Student: The target is a RelE/ParE family toxin of a type II toxin-antitoxin system, from a Deltaproteobacteria bacterium: MRRYVLGPHFVRDFRALEALMSPADMETFDALLAAIVRDPESPQRVPSFYDPIRPSWLRRADPFLVHYAFNAERDEVAFLNLFRRR

The starting binder is a nanobody: QVQLQESGGGLVQAGGSLRLSCAASGSILLITIMGWYRQAPGKQRELVAAISSSGTTKYANSVKGRFTISRDNAANTVYLQMNSLKPEDTAVYYCNVRAYTTEALASYYWGQGTQVTVSS

A model of the two together, with the target as the first chain:
Amino acid sequence: MRRYVLGPHFVRDFRALEALMSPADMETFDALLAAIVRDPESPQRVPSFYDPIRPSWLRRADPFLVHYAFNAERDEVAFLNLFRRR
Amino acid sequence: QVQLQESGGGLVQAGGSLRLSCAASGSILLITIMGWYRQAPGKQRELVAAISSSGTTKYANSVKGRFTISRDNAANTVYLQMNSLKPEDTAVYYCNVRAYTTEALASYYWGQGTQVTVSS
Repeated sequence: MRRYVLGPHFVRDFRALEALMSPADMETFDALLAAIVRDPESPQRVPSFYDPIRPSWLRRADPFLVHYAFNAERDEVAFLNLFRRR
Repeated sequence: QVQLQESGGGLVQAGGSLRLSCAASGSILLITIMGWYRQAPGKQRELVAAISSSGTTKYANSVKGRFTISRDNAANTVYLQMNSLKPEDTAVYYCNVRAYTTEALASYYWGQGTQVTVSS
């Protein structure tokens, strides 16, 4: 499995949103993280433009939007932020 | 790899109290759910209580009002305060966590168990 890390803002975002997650939401969340780790360069990703120098990406599986970076030289995914629509 | 260290079990008279603890250590990135299960001889393992990282709790009907689950996220530790113990609470109590680690996405990990014996 490709290496990954959970950033401190991602962990705080998860803890803030967990109370609102149904069991189906948790399955969607787990699947989205797995999909990013498996294929961080998926054409389904969208540039975040959060930092114009350090590229980062967004992937969506409703109700979740995940902000991440991929270091191709280290083959490592860094999860940066988690958002829930509404 | 996740190691779970359980403590606090033992022998107690009916009506008494015990407090179980379980500390998780290892390559942990995030623990989502922590909980306690129990298994009496000849019976299936059953959920006693669970707690999410945000503090949401769930209890088996047989322990509601008597047992309280809590967790310390900074210490990766879960507790079970068991009051008004009955002989039917006699079982091996197992700690269980759902965690993301450096080696795996969300997986379940189990402790070795701690014996609780309630004498009449």

Numbering each chain sequentially, how does the nanobody sit?

Tutor: All structures and binding changes here come from computation, not measurement. In CDR1, Leu29, Leu30 and Thr32 cover the target's Tyr4, Leu6 and Phe14. In CDR2, Ser53 and Ser54 hydrogen-bond to the target's helical Glu18. In CDR3, Arg98 and Tyr100 bond to the target's Asp30, Tyr100 and Leu105 rest on a hydrophobic patch, and Thr101 and Ala104 make backbone hydrogen bonds to its strand residue Tyr4.

Student: Which word fits the predicted binding of the Ser54 to Arg candidate, stronger or weaker?

Tutor: Weaker. Arginine keeps the backbone bond to the target's Glu18 and adds a hydrogen bond to its Ala16 backbone. Restraining such a long, flexible side chain may cost more than that bond returns.

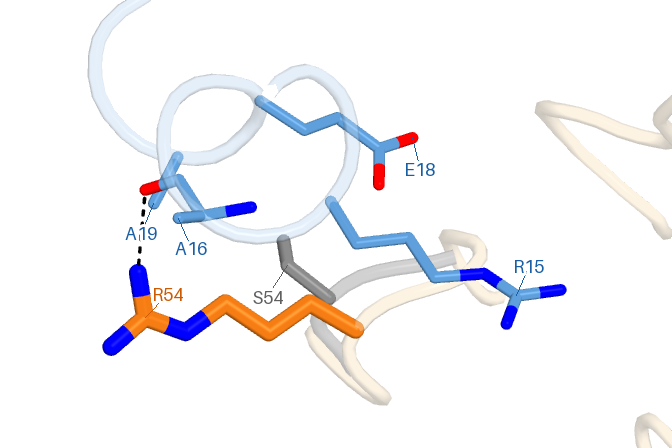
Ser54 to Arg near the target's Arg15, Ala16, Glu18 and Ala19, with the old side chain gray, the new one orange and target residues blue. Here and below, any dashes link polar atoms that lie close in one sampled model; some don't hold up in repeat predictions, and the text doesn't count them.

Student: Might Ala104 to Gly make this a weaker binder?

Tutor: Yes, it is predicted to be weaker. The backbone bond to the target's Tyr4 survives, so the contacts don't explain it. Glycine may loosen CDR3.

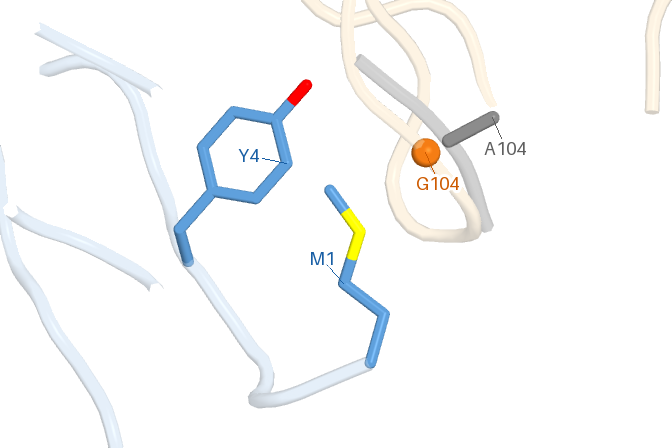
Ala104 to Gly, with the target's Met1 and Tyr4.

Student: Does Leu30 to Phe strengthen or weaken the complex?

Tutor: It strengthens the modelled complex, and this candidate becomes the current lead. Leucine touches the target's Leu6 and Phe14, while phenylalanine also reaches Val11 and Arg15. The broad ring probably fills this surface between strand and helix more completely.

Elsewhere, Ser54 exchanges its bond to the target's Glu18 for contact with Arg15, and Leu105 gains the target's Leu33. Leu29 leaves the target's Leu6, and Tyr100 loses its bond to the target's Asp30.

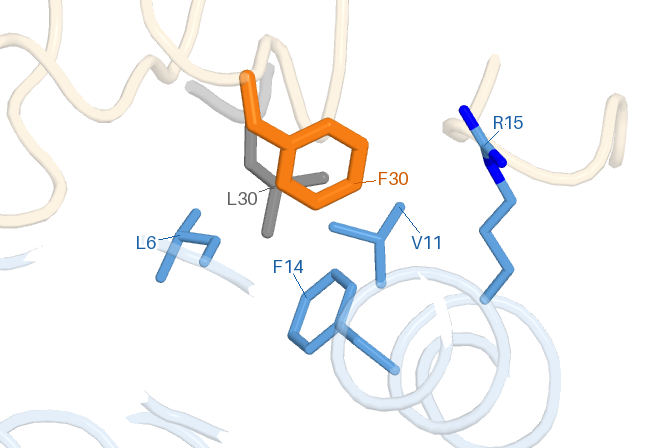
Leu30 to Phe, with the target's Leu6, Val11, Phe14 and Arg15.

Student: Is Ser53 to Ile an upgrade over the current lead?

Tutor: No, it is a large predicted downgrade. Serine touches the target's Arg15 and bonds to Glu18 through both backbone and hydroxyl. Isoleucine lies against Phe14, Arg15 and Glu18 but makes neither bond, and the binder's Phe30 loses Arg15. Neighboring serines pick up bonds to Glu18, apparently without compensating. A hydroxyl likely suits that carboxylate better than a branched hydrocarbon does.

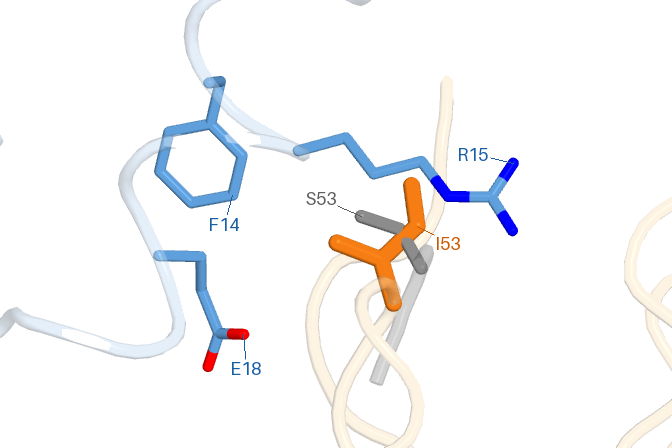
Ser53 to Ile, with the target's Phe14, Arg15 and Glu18.

Student: Stronger or weaker for Thr101 to Gly?

Tutor: Much weaker, by prediction, although the backbone bond to the target's Tyr4 remains. Threonine's branched side chain restricts the backbone, so it may hold CDR3 in a shape that glycine cannot maintain.

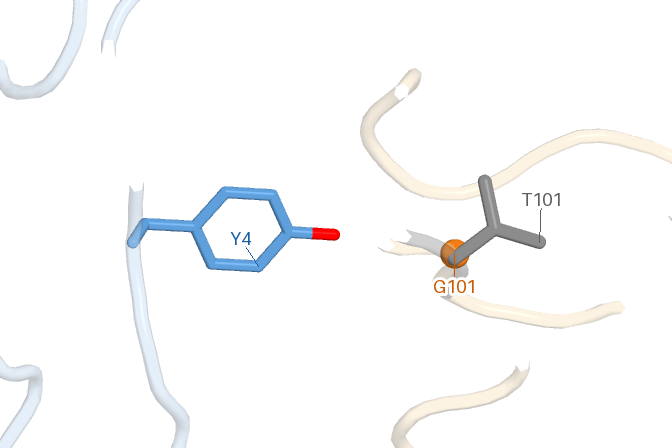
Thr101 to Gly, with the target's Tyr4.

Student: I wonder whether Glu103 to Lys weakens binding.

Tutor: It is predicted to be about equivalent, so the current lead stays. Either side chain only grazes the target's Met1, in a loop, which may be why reversing this CDR3 charge matters so little.

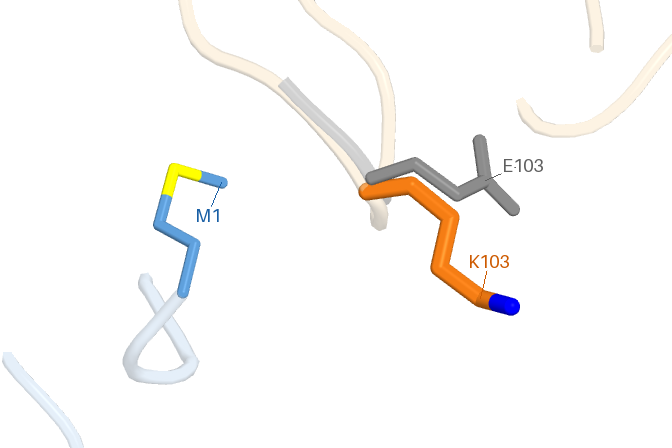
Glu103 to Lys, with the target's Met1.

Student: Does Ser53 to Asp strengthen the complex or weaken it?

Tutor: It weakens the computed complex. Aspartate forms a salt bridge with the target's Arg15 but gives up both bonds to Glu18, and Phe30 again loses Arg15. Placing a negative charge near Glu18 probably offsets the new pairing too.

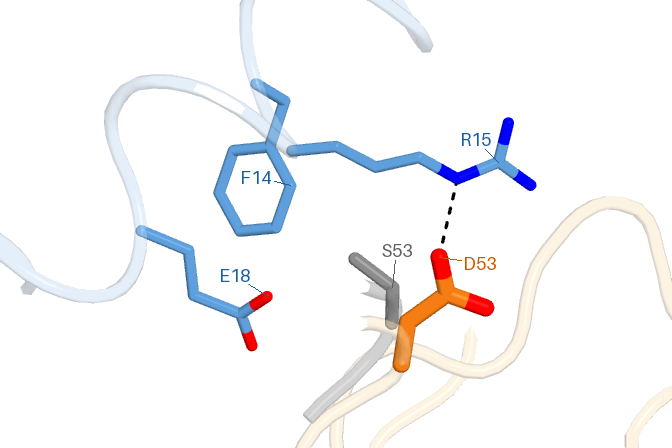
Ser53 to Asp, with the target's Phe14, Arg15 and Glu18.

Student: Would Glu103 to Ile be an upgrade?

Tutor: No, a predicted downgrade. Isoleucine also just brushes the target's Met1, so the contacts offer no reason. Since lysine is tolerated, this position may simply prefer a polar residue facing water.

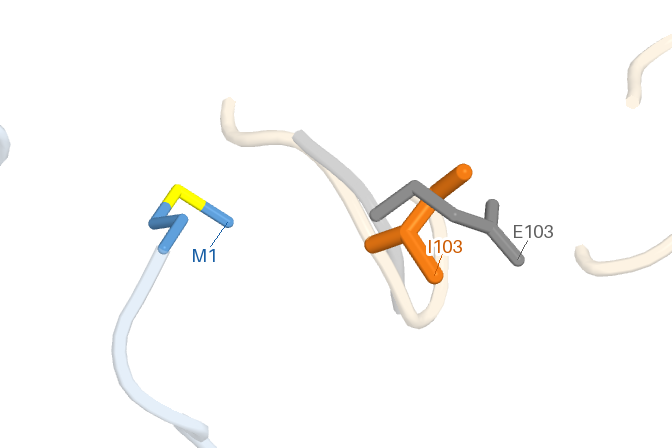
Glu103 to Ile, with the target's Met1.

Student: Which word fits Phe30 to Asp, stronger or weaker?

Tutor: Far weaker, in the prediction. The ring's packing against the target's Leu6, Val11, Phe14 and Arg15 gives way to a salt bridge with Arg15 alone. Ser53 also gains a bond to Arg15, but these polar links seem a poor exchange for covering a largely hydrophobic surface.

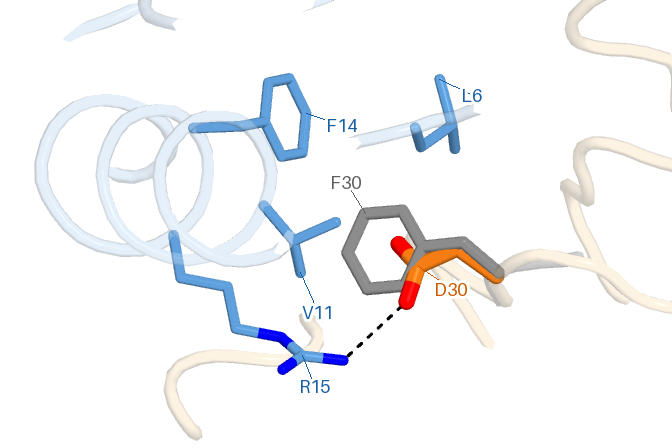
Phe30 to Asp, with the target's Leu6, Val11, Phe14 and Arg15.

Student: Could you tell me whether Ser52 to Ile gives a weaker binder?

Tutor: Predicted binding is about the same, and the edit is not kept. This CDR2 serine hardly reaches the target's Glu18. Isoleucine settles against Glu18 and Ala19, while Ser54 loses contact with the target's Arg15. The gain and loss may cancel.

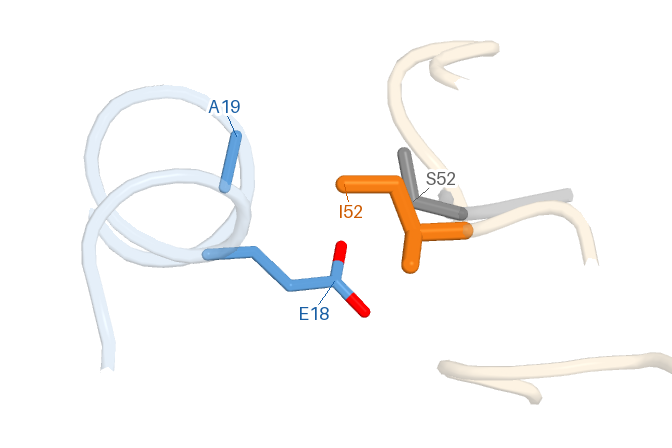
Ser52 to Ile, with the target's Glu18 and Ala19.

Student: Does Ser54 to Tyr strengthen or weaken the complex?

Tutor: It greatly weakens the modelled complex. Serine touches the target's Arg15, whereas tyrosine lies on Ala19, and Phe30 loses the target's Leu6. Taken with the arginine result, this suggests that position 54 handles bulk poorly.

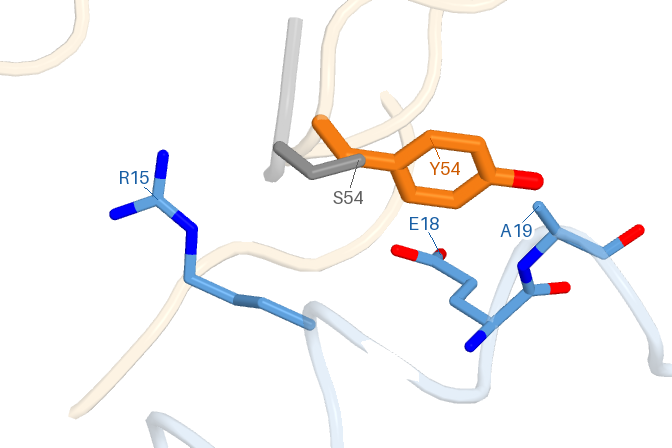
Ser54 to Tyr, with the target's Arg15, Glu18 and Ala19.

Student: Is Ser52 to Phe an upgrade over the current lead?

Tutor: Yes, a predicted upgrade, so the current lead now carries Phe30 and Phe52. Where serine barely meets the target's Glu18, the ring rests on Glu18 and Ala19. The binder's Thr32 and the backbone of its Ile33 gain hydrogen bonds to Glu18, and Thr56 reaches Ala19, though Ser54 leaves Arg15.

Isoleucine touches the same two residues without those extra contacts. The flat ring may therefore help by seating the surrounding loops against the helix.

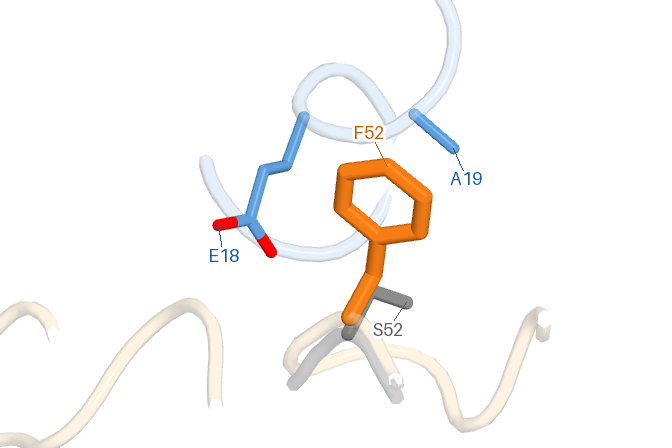
Ser52 to Phe, with the target's Glu18 and Ala19.

Student: And Phe52 to Trp, stronger or weaker?

Tutor: The prediction is far weaker. Tryptophan still touches the target's Glu18 but loses Ala19, and the bond from the binder's Ile33 to Glu18 disappears. The double ring is probably too large to sit the same way.

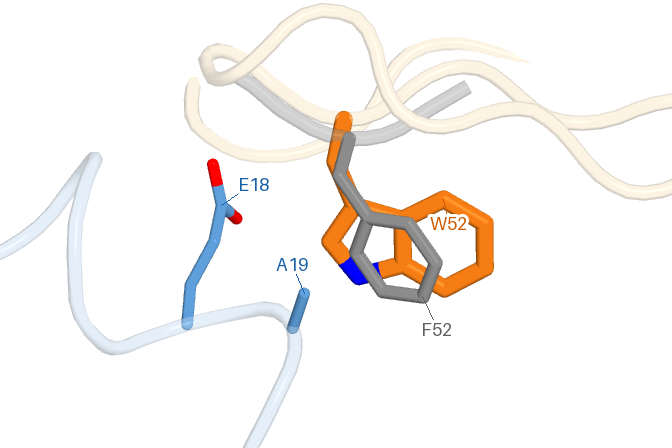
Phe52 to Trp, with the target's Glu18 and Ala19.

Student: Might Thr101 to Asp weaken binding?

Tutor: Yes, binding is expected to weaken. The backbone bond to the target's Tyr4 persists, while Thr32 loses its bond to the target's Glu18. Glycine also keeps the Tyr4 bond yet fares poorly, so threonine's side chain seems to matter, perhaps through loop shape.

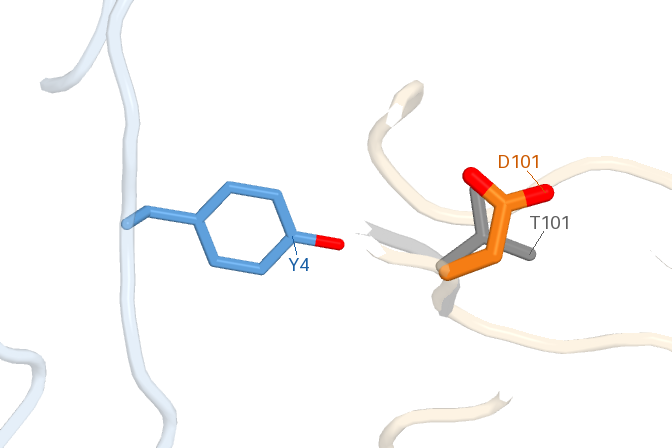
Thr101 to Asp, with the target's Tyr4.

Student: Does Ser53 to Leu strengthen or weaken the complex?

Tutor: It weakens it, as modelled. Leucine keeps the backbone bond to the target's Glu18 and both touches and backbone-bonds to Arg15. However, the hydroxyl's bond to Glu18 is gone, and Phe30 loses Arg15. Isoleucine and aspartate share both losses, which suggests that serine's hydroxyl and small size each help.

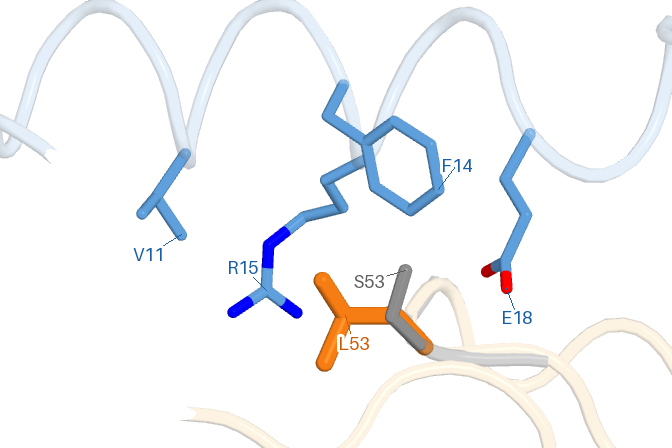
Ser53 to Leu, with the target's Val11, Phe14, Arg15 and Glu18.

Student: Is Phe30 to Ile an upgrade?

Tutor: No, it is a steep predicted downgrade. Isoleucine holds the target's Val11 but lets go of Leu6, Phe14 and Arg15, and the binder's Ile33 loses its bond to Glu18. Being hydrophobic is apparently not enough here without the ring's reach.

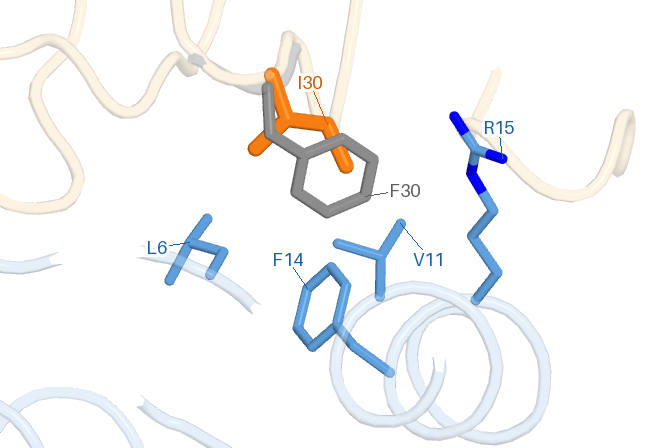
Phe30 to Ile, with the target's Leu6, Val11, Phe14 and Arg15.

Student: Which design comes out best overall?

Tutor: The one combining Leu30 to Phe and Ser52 to Phe. It is predicted to bind far better than the start, with a confidently modelled interface. Its sequence is: QVQLQESGGGLVQAGGSLRLSCAASGSILFITIMGWYRQAPGKQRELVAAIFSSGTTKYANSVKGRFTISRDNAANTVYLQMNSLKPEDTAVYYCNVRAYTTEALASYYWGQGTQVTVSS

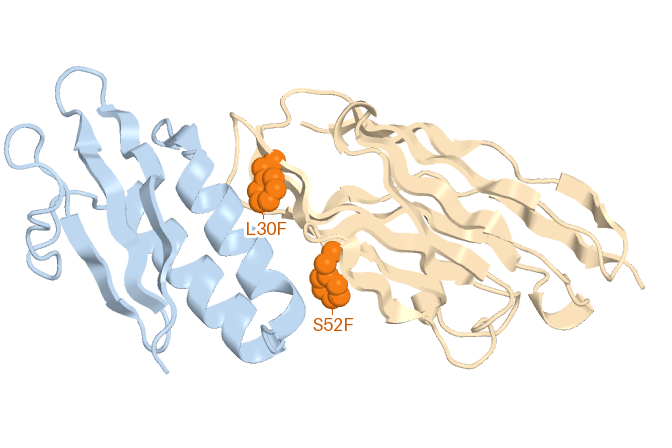
The whole final complex, with the target pale blue, the binder pale orange and side chains that differ from the start as orange spheres.

Student: So what does this target want from a binder?

Tutor: The predictions favor phenylalanine at binder position 30, spanning the target's Leu6, Val11, Phe14 and Arg15, and another at 52, over its Glu18 and Ala19. They favor surrounding Glu18 with hydrogen bonds, here from the binder's Thr32, Ile33 backbone and Ser53, and keeping a small residue at 54.

In CDR3, they favor Thr101 and Ala104, whose backbones bond to the target's Tyr4, and a polar residue at 103. The binder's Arg98 pairs with the target's Asp30, and Tyr100 and Leu105 cover its Tyr4 and Leu33, though no edit tests those three binder positions.

The predictions argue against glycine at 101 or 104, aspartate at 101, isoleucine at 103, bulk at 53 or 54, and tryptophan at 52. They also disfavor swapping the ring at 30 for an aliphatic side chain, or giving up that ring or Ser53 for a salt bridge to the target's Arg15.